Engineer: The target is a bacterial AB hydrolase-1 domain-containing protein, possibly just one domain of it. Its site combines helices and loops, with an aromatic-rich patch and several acidic side chains.

Target sequence: MIEQKVKFNSDGFALDGAFFIDESNNDPRLPIVIVCSGFTGLKNIHPERFARALTPKGFTTFGFDYRGFCASEGPHEKVLLEEQVRDIANAVAFVSRRAGEEGRKIVLAGWGMAGGLILDAFKLNAQVAALVAMNGFYDAKRVQKALRGERGWEEFLAFVQDERCRLSQGGEARGIDPFDIYPLDPVSREYVDNVLRKNPDYGLTSDLNFADSLLAFNPEANLLGFERTPLLIAHGAENALHPLEEPRSLHAKYPGPKELFLLQGGGHTEWMLDEHPLFIEFSGKVAEWIKANC

Starting minibinder, 87 residues: DDDDDAEVQRWLRNSKNAIAMFQVVRLVAEALESGGTVDDVLSALDLDDPEQRRLARLLARMLWRLAKEKGITTAEEFYRRYGGFAF

Modelled complex:
């Protein structure tokens, strides 16, 4: 597998991206698959992992770092979902030139939070033939209520209101642990504490703007314009971070061609290893679905 | 050993084993970064359940073998294949 490093412009920021190709297996009749990172947007993890699974099957894939992450320009460690949506839409626009020159379609795939971000990105740029939403969530308030419970949800809302009041009265801006804003199930907490935080590229702070951006995030609320675009909703059946209500609600509301695939035995991220049997099953299903629907 | 790999593969299909698996991933990454050995990983495992500890040791040997076969020598490089983000 070779990596063709590129940069593209998103809202005046130069973002670091790459095309991934297996020269031995490349099939120019297959689409280019854009694989979008989840929450932290850390460099070269999920996009490259899917590249290693998909390129031997003949796909070209594309991955990139969101603004402010790794080699990409922008404010460091600032997560605003609307800005990441724009980075995805601009990645589609960038890839569209190469896709057009090669006579290839584009598939837009998103992991975790990006499972929902790609829906909002499609509303900005519809130059894709199909969508793949992977372990995502589609109504942030619904997920937050489910993760926190009723009391925890009320406490979180009070925290957000208190922070807004403090800042509006001239309080100093301060960093907030992003996982105080996005609560973790025990498995995901273990992963964060023992794997993610050991990565030197990991960003450690956020702010009230992330909380506001997340609480406003509801890509399934308006699905006008999706009537002709196939969607695969692929989800770990044991996912305790993004409950099954999320993929089931999106599937019920989605107006276009659709499939719901539940990965039996899979949680959120523990199976994201190249040789993991659930990752092999999941990436195989994604590849087969793309071939059948593009 | 093929029987050990098959047993590890079955164990991995159950998300309840994720915490043990994440401990193994971290310890392998640390040992690679420090120029250690698989024995450093095996010595550092902190799991109370004997069956979990046995399977975690098998996974550690499998991941160490795979890392060496692929020429992986840093924690960063290891996490790119064997670590993920929570979201």
């Amino acid at each position: 597998m070779i990596e063709q490093k590129v940069k593209f412009n998103s809202d005046g920021f130069a973002l670091d991206g790459a095309f991934f190709i297996d020269e031995s297996n490349n099939d120019p009749r297959l689409p280019i698959v854009i694989v979008c990172s989840g929450f932290t947007g850390l460099k070269n993890i999920h996009p490259e992992r899917f590249a290693r699974a998909l390129t031997p099957k003949g796909f070209t894939t594309f991955g990139f770092d969101y603004r402010g992450f790794c080699a990409s320009e922008g404010p460091h460690e600032k997560v605003l979902l609307e800005e990441q949506v724009r980075d995805i839409a601009n990645a589609v626009a960038f890839v569209s030139r190469r896709a057009g020159e090669e006579g290839r379609k584009i598939v837009l795939a998103g992991w975790g939070m990006a499972g929902g971000l790609i829906l909002d990105a499609f509303k900005l740029n519809a130059q894709v033939a199909a969508l793949v939403a992977m372990n995502g969530f589609y109504d942030a308030k619904r997920v937050q209520k489910a993760l926190r419970g009723e009391r925890g949800w009320e406490e979180f809302l009070a925290f957000v209101q208190d922070e807004r009041c403090r800042l509006s009265q001239g309080g100093e801006a301060r960093g907030i642990d992003p996982f105080d804003i996005y609560p973790l199930d025990p498995v995901s907490r273990e992963y964060v504490d023992n794997v993610l935080r050991k990565n030197p590229d990991y960003g450690l702070t956020s702010d009230l703007n992330f909380a506001d951006s997340l609480l406003a995030f509801n890509p399934e609320a308006n699905l006008l314009g999706f009537e002709r675009t196939p969607l695969l909703i692929a989800h770990g059946a044991e996912n305790a971070l993004h409950p099954l209500e999320e993929p089931r609600s999106l599937h019920a509301k989605y107006p276009g061609p659709k499939e719901l695939f539940l990965l039996q035995g899979g949680g959120h991220t523990e199976w994201m290893l190249d040789e993991h049997p659930l990752f092999i099953e999941f990436s195989g299903k994604v590849a087969e679905w793309i071939k059948a629907n593009c | 050993d093929d029987d050990d790999d098959a047993e590890v593969q079955r164990w991995l299909r159950n998300s309840k084993n994720a915490i043990a698996m994440f401990q193994v991933v971290r310890l392998v990454a640390e040992a690679l970064e420090s120029g250690g050995t698989v024995d450093d990983v095996l010595s550092a495992l902190d799991l109370d359940d004997p069956e979990q500890r046995r399977l975690a040791r098998l996974l550690a040997r499998m991941l160490w073998r795979l890392a060496k076969e692929k020429g992986i020598t840093t924690a960063e490089e290891f996490y790119r294949r064997y670590g993920g983000f929570a979201f």

Analyst: Every structure and binding effect here is computed, not measured. Each step is compared with the template, the best design so far.

Engineer: What does G84H do in the binder's C-terminal loop?

Analyst: Computed binding goes down sharply. The glycine backbone hydrogen-bonds to target Tyr191, whereas histidine loses that bond and rests against target Thr269. Its ring may be too bulky here.

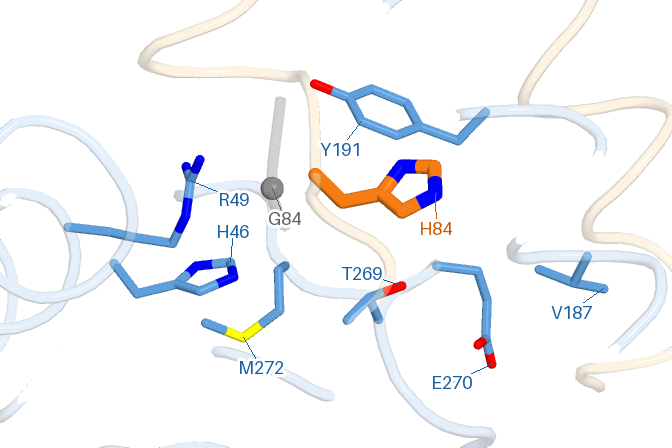
G84H near target Tyr191 and Thr269, with the old side chain gray, the new one orange and target residues blue. Here and below, any dashes link polar atoms that lie close in one sampled model; the text follows the consensus of the predictions, so the two can differ.

Engineer: And R80K, in helix 5?

Analyst: Predicted affinity is lower. Lysine keeps the salt bridge to target Glu48 and a backbone hydrogen bond to target Arg52, but loses that to target Arg49. Binder Lys70 also loses its salt bridge, so preserving charge seems insufficient.

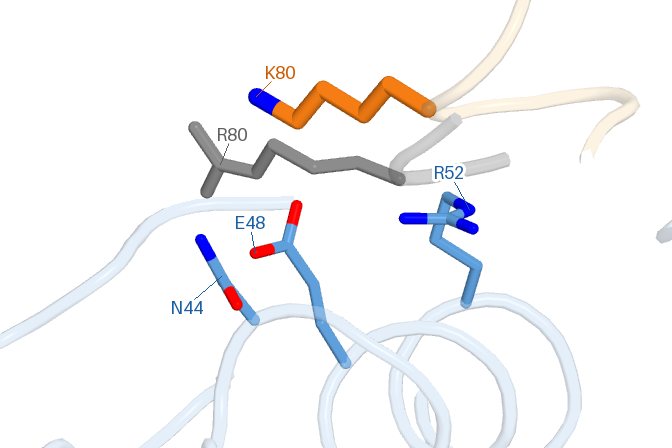
R80K beside target Asn44, Glu48 and Arg52.

Engineer: What about K70R, in helix 4?

Analyst: It is predicted to boost binding and joins the template. Both side chains form a salt bridge with target Glu275, though arginine's broader charged group may pair better. Elsewhere, the binder's loop gains contacts with target Thr40 and Gly38.

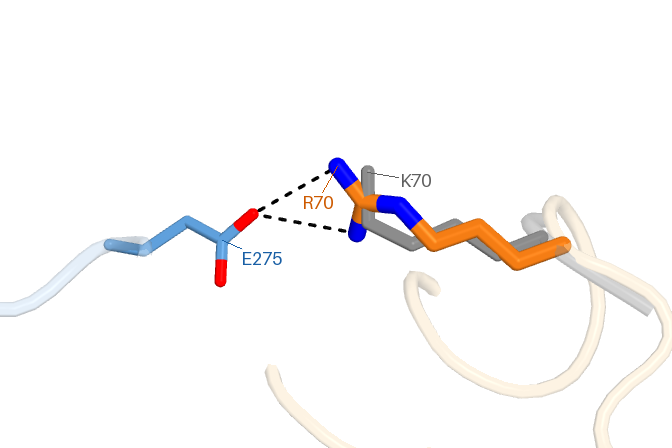
K70R beside target Glu275.

Engineer: How does S15P in helix 2 fare with Y79E and Y82S in helix 5?

Analyst: Predicted affinity is much lower. Binder Tyr79 lay against target Val195, while binder Tyr82 touched target Leu273 and hydrogen-bonded to target Glu275. Their replacements only graze the surface, as position 15 does before and after. Lost packing or proline's constrained backbone could be responsible, but no swap is isolated.

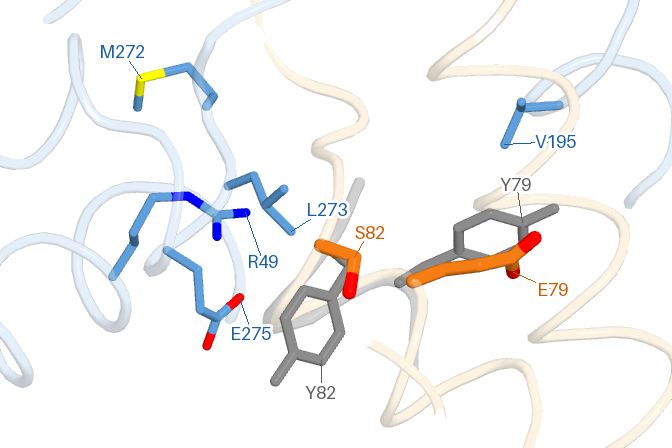
Y82S and Y79E with target Val195, Leu273 and Glu275.

Engineer: What happens with A86L, in the loop?

Analyst: Computed binding goes down steeply. Alanine fits against target Gly38 and His46, with a backbone hydrogen bond to target Trp111. Leucine meets target Tyr191 instead, and its binder neighbors lose backbone bonds, suggesting that bulk displaces the loop.

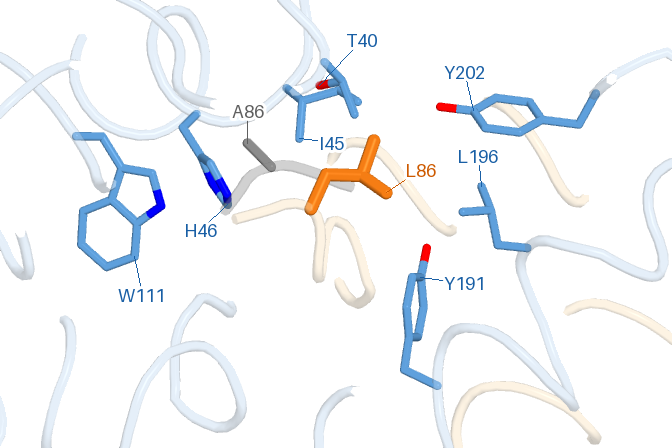
A86L among target His46, Trp111 and Tyr191.

Engineer: And G83D, at the end of helix 5?

Analyst: The swap is predicted to diminish binding. Aspartate keeps the backbone bond to target Arg49 and adds a hydrogen bond to target Tyr191. However, binder Gly84 and Phe85 lose theirs to that tyrosine, so aspartate may compete with its neighbors.

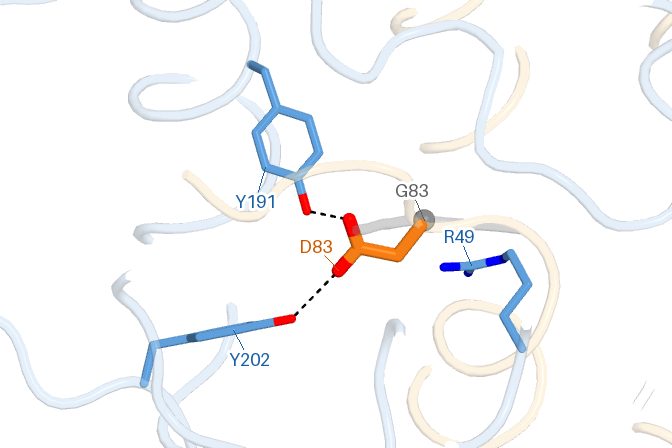
G83D near target Arg49 and Tyr191.

Engineer: What does S15R do in helix 2?

Analyst: Computed binding goes up, and the template takes the swap. Serine hardly reached the target, while arginine lies against target Glu238 and forms a salt bridge with target Glu270. A long, positive side chain plausibly suits this acidic patch, outweighing hydrogen bonds lost from binder helix 5.

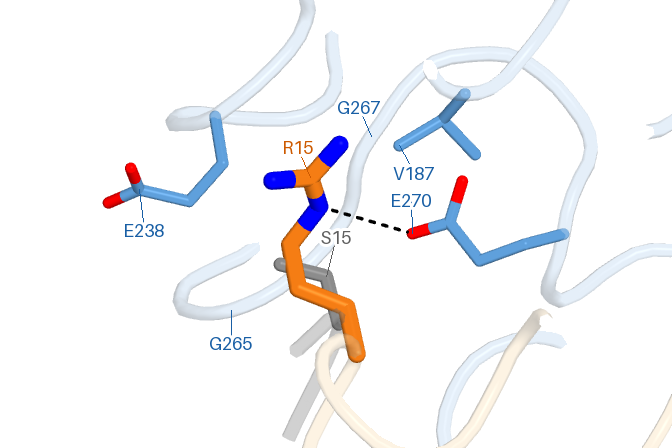
S15R beside target Glu238 and Glu270.

Engineer: How about M62F, in helix 4?

Analyst: Predicted affinity is lower. Phenylalanine presses against target Glu275, which methionine only brushed, while binder Arg81 loses its salt bridge to target Asp274. A ring beside a carboxylate may be poor compensation.

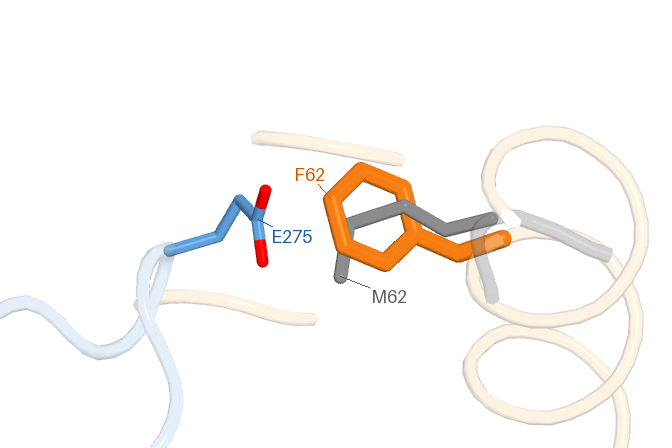
M62F beside target Glu275.

Engineer: And F87R, at the binder's C-terminus?

Analyst: Computed binding goes down. Phenylalanine nestles among target Phe179, Tyr182, Leu184 and Leu241, with backbone bonds to target Phe39 and Met113. Arginine merely skims target Phe39 and Thr40, probably because its charge suits this largely nonpolar pocket poorly.

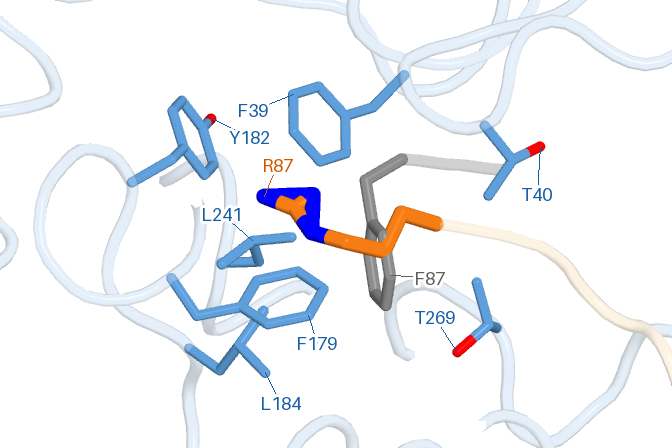
F87R with target Phe39, Tyr182, Leu184 and Leu241.

Engineer: What comes of Y79R, in helix 5?

Analyst: Predicted affinity is higher, so this becomes the template. Contact moves from target Val195 to target Asn199 and Pro200, and binder Ala86 gains contact with target His46. Arginine's flexible reach may help, as it forms no salt bridge.

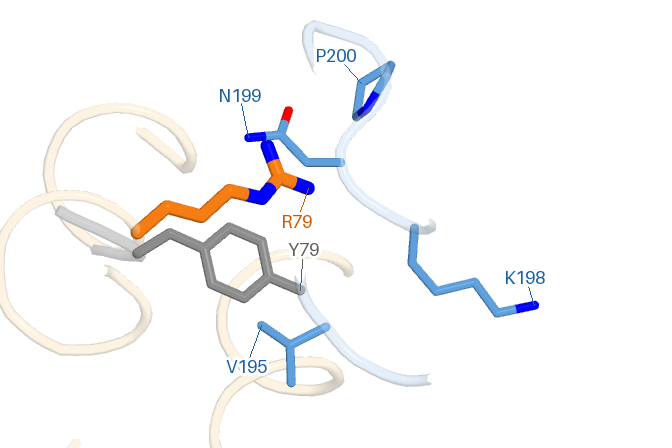
Y79R near target Val195, Asn199 and Pro200.

Engineer: And R81K, in the same helix?

Analyst: This step is predicted to diminish binding. Lysine retains contacts with target Arg49 and Arg52 and avoids the close like-charge pairing with the latter. It loses the salt bridge to target Asp274, however, which apparently matters more.

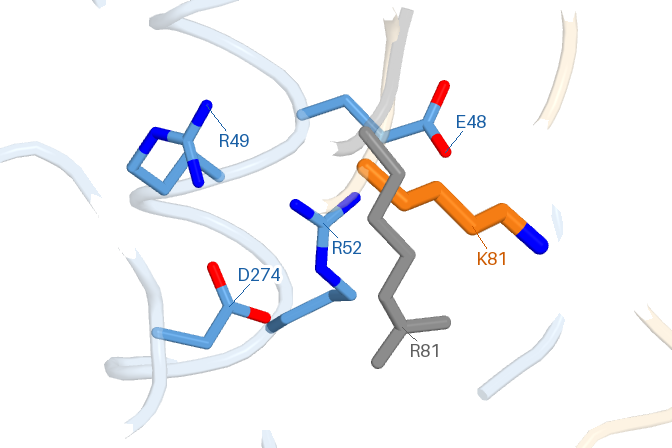
R81K among target Arg49, Arg52 and Asp274.

Engineer: What does G84N do in the loop?

Analyst: Computed binding is essentially unchanged, and the template stays. Glycine has only glancing contacts by now, whereas asparagine touches target Ile45 and hydrogen-bonds to target Tyr191. Neighboring binder residues both gain and lose contacts, which may cancel out.

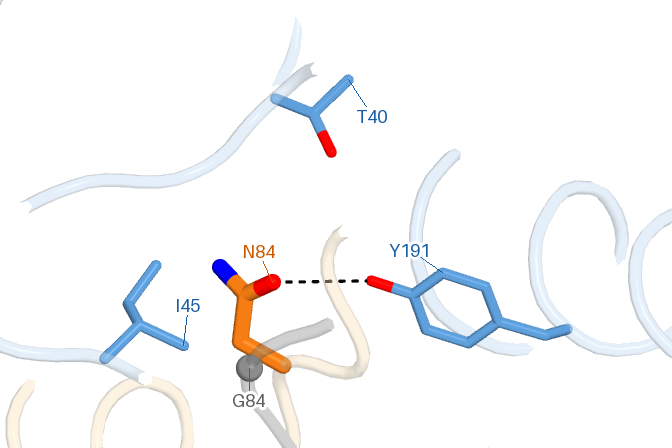
G84N near target Thr40, Ile45 and Tyr191.

Engineer: How does F87Y fare at the terminus?

Analyst: Predicted affinity is about level, so phenylalanine stays. Tyrosine keeps only the packing against target Phe39, while binder Gly84 and Phe85 gain backbone bonds. The contacts don't readily explain why losing so much costs so little.

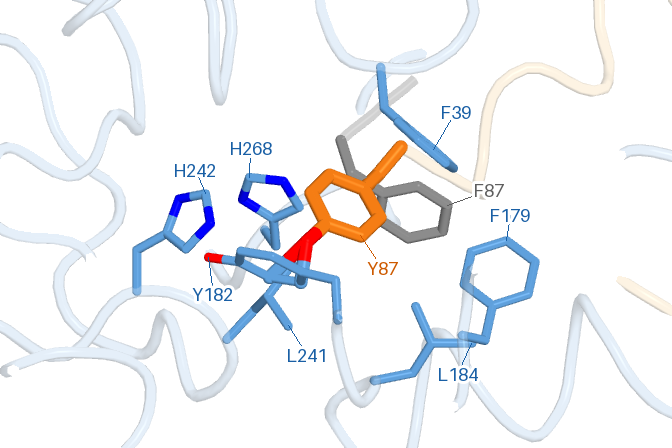
F87Y with target Phe39, Phe179, Tyr182 and Leu184.

Engineer: What about R15A in helix 2, L55I in helix 4 and F87I together?

Analyst: Computed binding goes down a long way. Alanine gives up the salt bridge to target Glu270, and binder position 55 makes no lasting contact either way. Binder Ile87 touches target Phe39, Tyr182 and Tyr191, covering less of the pocket than phenylalanine. The lost bridge is a plausible cause, but the effects can't be separated.

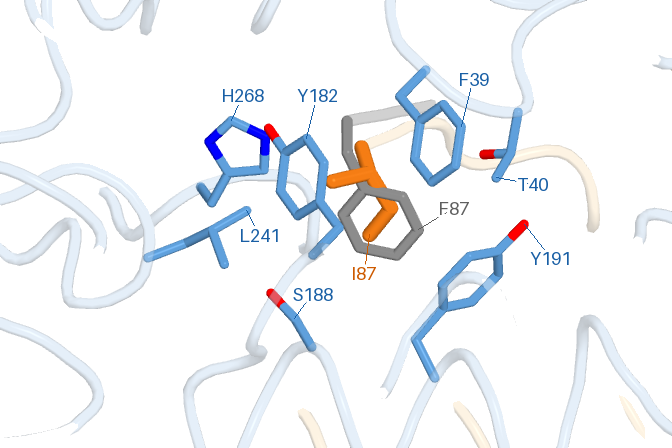
F87I among target Phe39, Tyr182 and Tyr191.

Engineer: And M21H, in helix 2?

Analyst: Predicted affinity is far lower. Methionine lies against target Glu270 and Leu273, and histidine trades that for a hydrogen bond to the glutamate's backbone. This spot seems to prefer flexible, nonpolar packing.

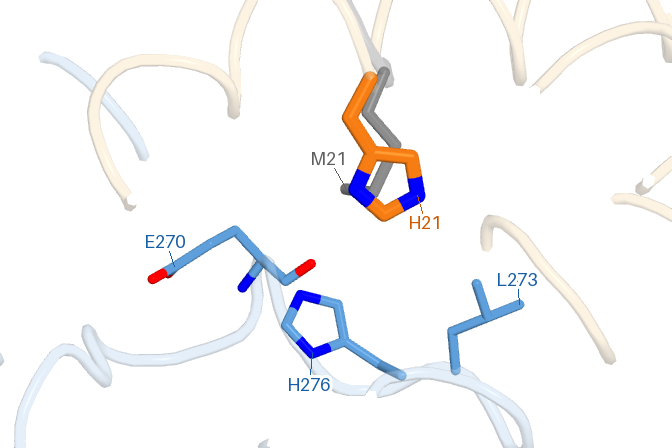
M21H near target Glu270, Leu273 and His276.

Engineer: What do G84N, A86G and F87I do together in the loop?

Analyst: They are predicted to boost binding, and all enter the template. Binder Asn84 replaces glancing contacts with hydrogen bonds to target Asn44 and Arg49. Binder Gly86 bonds to target Tyr191, where alanine bonded to target His46 and Trp111. Binder Ile87 gives up target Phe179 and Leu241 but keeps much of the pocket, its backbone now bonding to target Trp111 and His268. Binder Arg15 and Arg80 also gain salt bridges. The loop may resettle as a unit, so no single swap earns the credit.

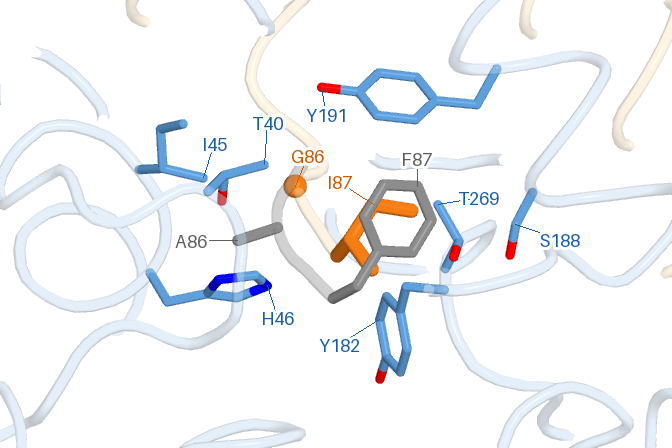
F87I and A86G with target Thr40, His46, Tyr182 and Tyr191.

Engineer: How about L12F in helix 1 with R80P and G83A in helix 5?

Analyst: Computed binding goes down. Phenylalanine keeps leucine's contact with target His276 and adds target Leu273 and Pro277, while alanine, like glycine, scarcely reaches the target. Proline touches target Asn44 but loses arginine's salt bridges to target Glu3 and Glu48, and may strain the helix. Binder Arg13 loses its bridge too, so the cause could be shared.

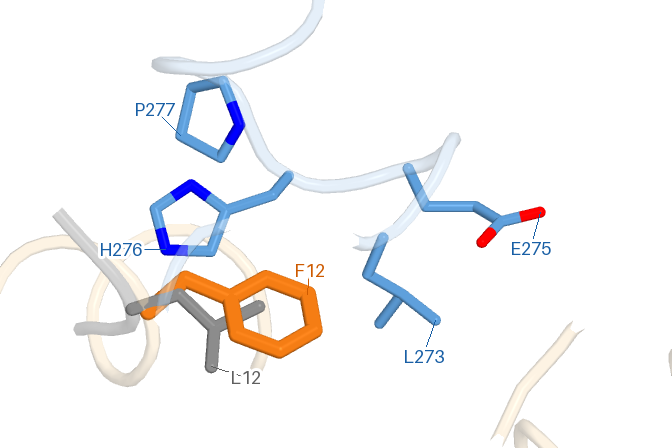
L12F beside target Leu273, His276 and Pro277.

Engineer: Which design comes out best overall?

Analyst: The template carrying S15R, K70R, Y79R, G84N, A86G and F87I. Its predicted affinity is far higher than the starting design's, and its interface is modelled with confidence.

Final sequence: DDDDDAEVQRWLRNRKNAIAMFQVVRLVAEALESGGTVDDVLSALDLDDPEQRRLARLLARMLWRLAKERGITTAEEFRRRYGNFGI

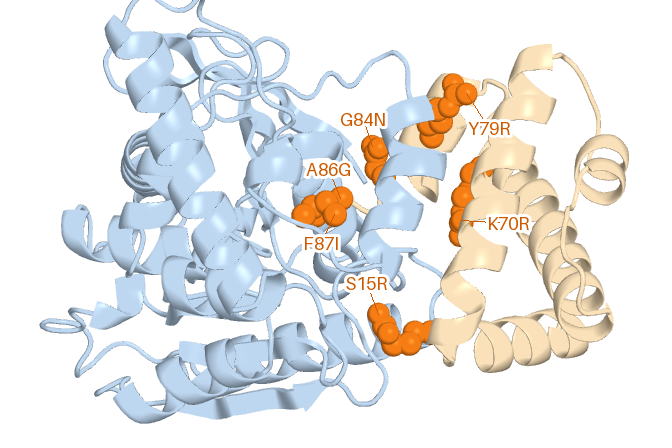
The final complex, with the target pale blue, the binder pale orange and side chains that differ from the start as orange spheres.

Engineer: So what does this target want from a binder?

Analyst: The predictions favor arginines facing its acidic residues: binder Arg15 at target Asp185 and Glu270, binder Arg70 at target Glu275, binder Arg80 at target Glu3 and Glu48, and binder Arg81 at target Asp274. Arginine beats lysine wherever they are compared, and also suits binder position 79 without a salt bridge.

They also favor nonpolar packing from binder Met21. Binder Phe22, Tyr82 and Phe85 supply aromatic contacts, though none is swapped alone. The terminal loop does best with Asn84, Gly86 and Ile87 together, combining backbone hydrogen bonds with a hydrophobic end against target Phe39, Tyr182 and Leu184.

In the binder, the predictions argue against histidine at 21 or 84, phenylalanine at 62, aspartate at 83, leucine at 86 and arginine at 87. They favor judging each new contact by what the rest of the interface gives up for it.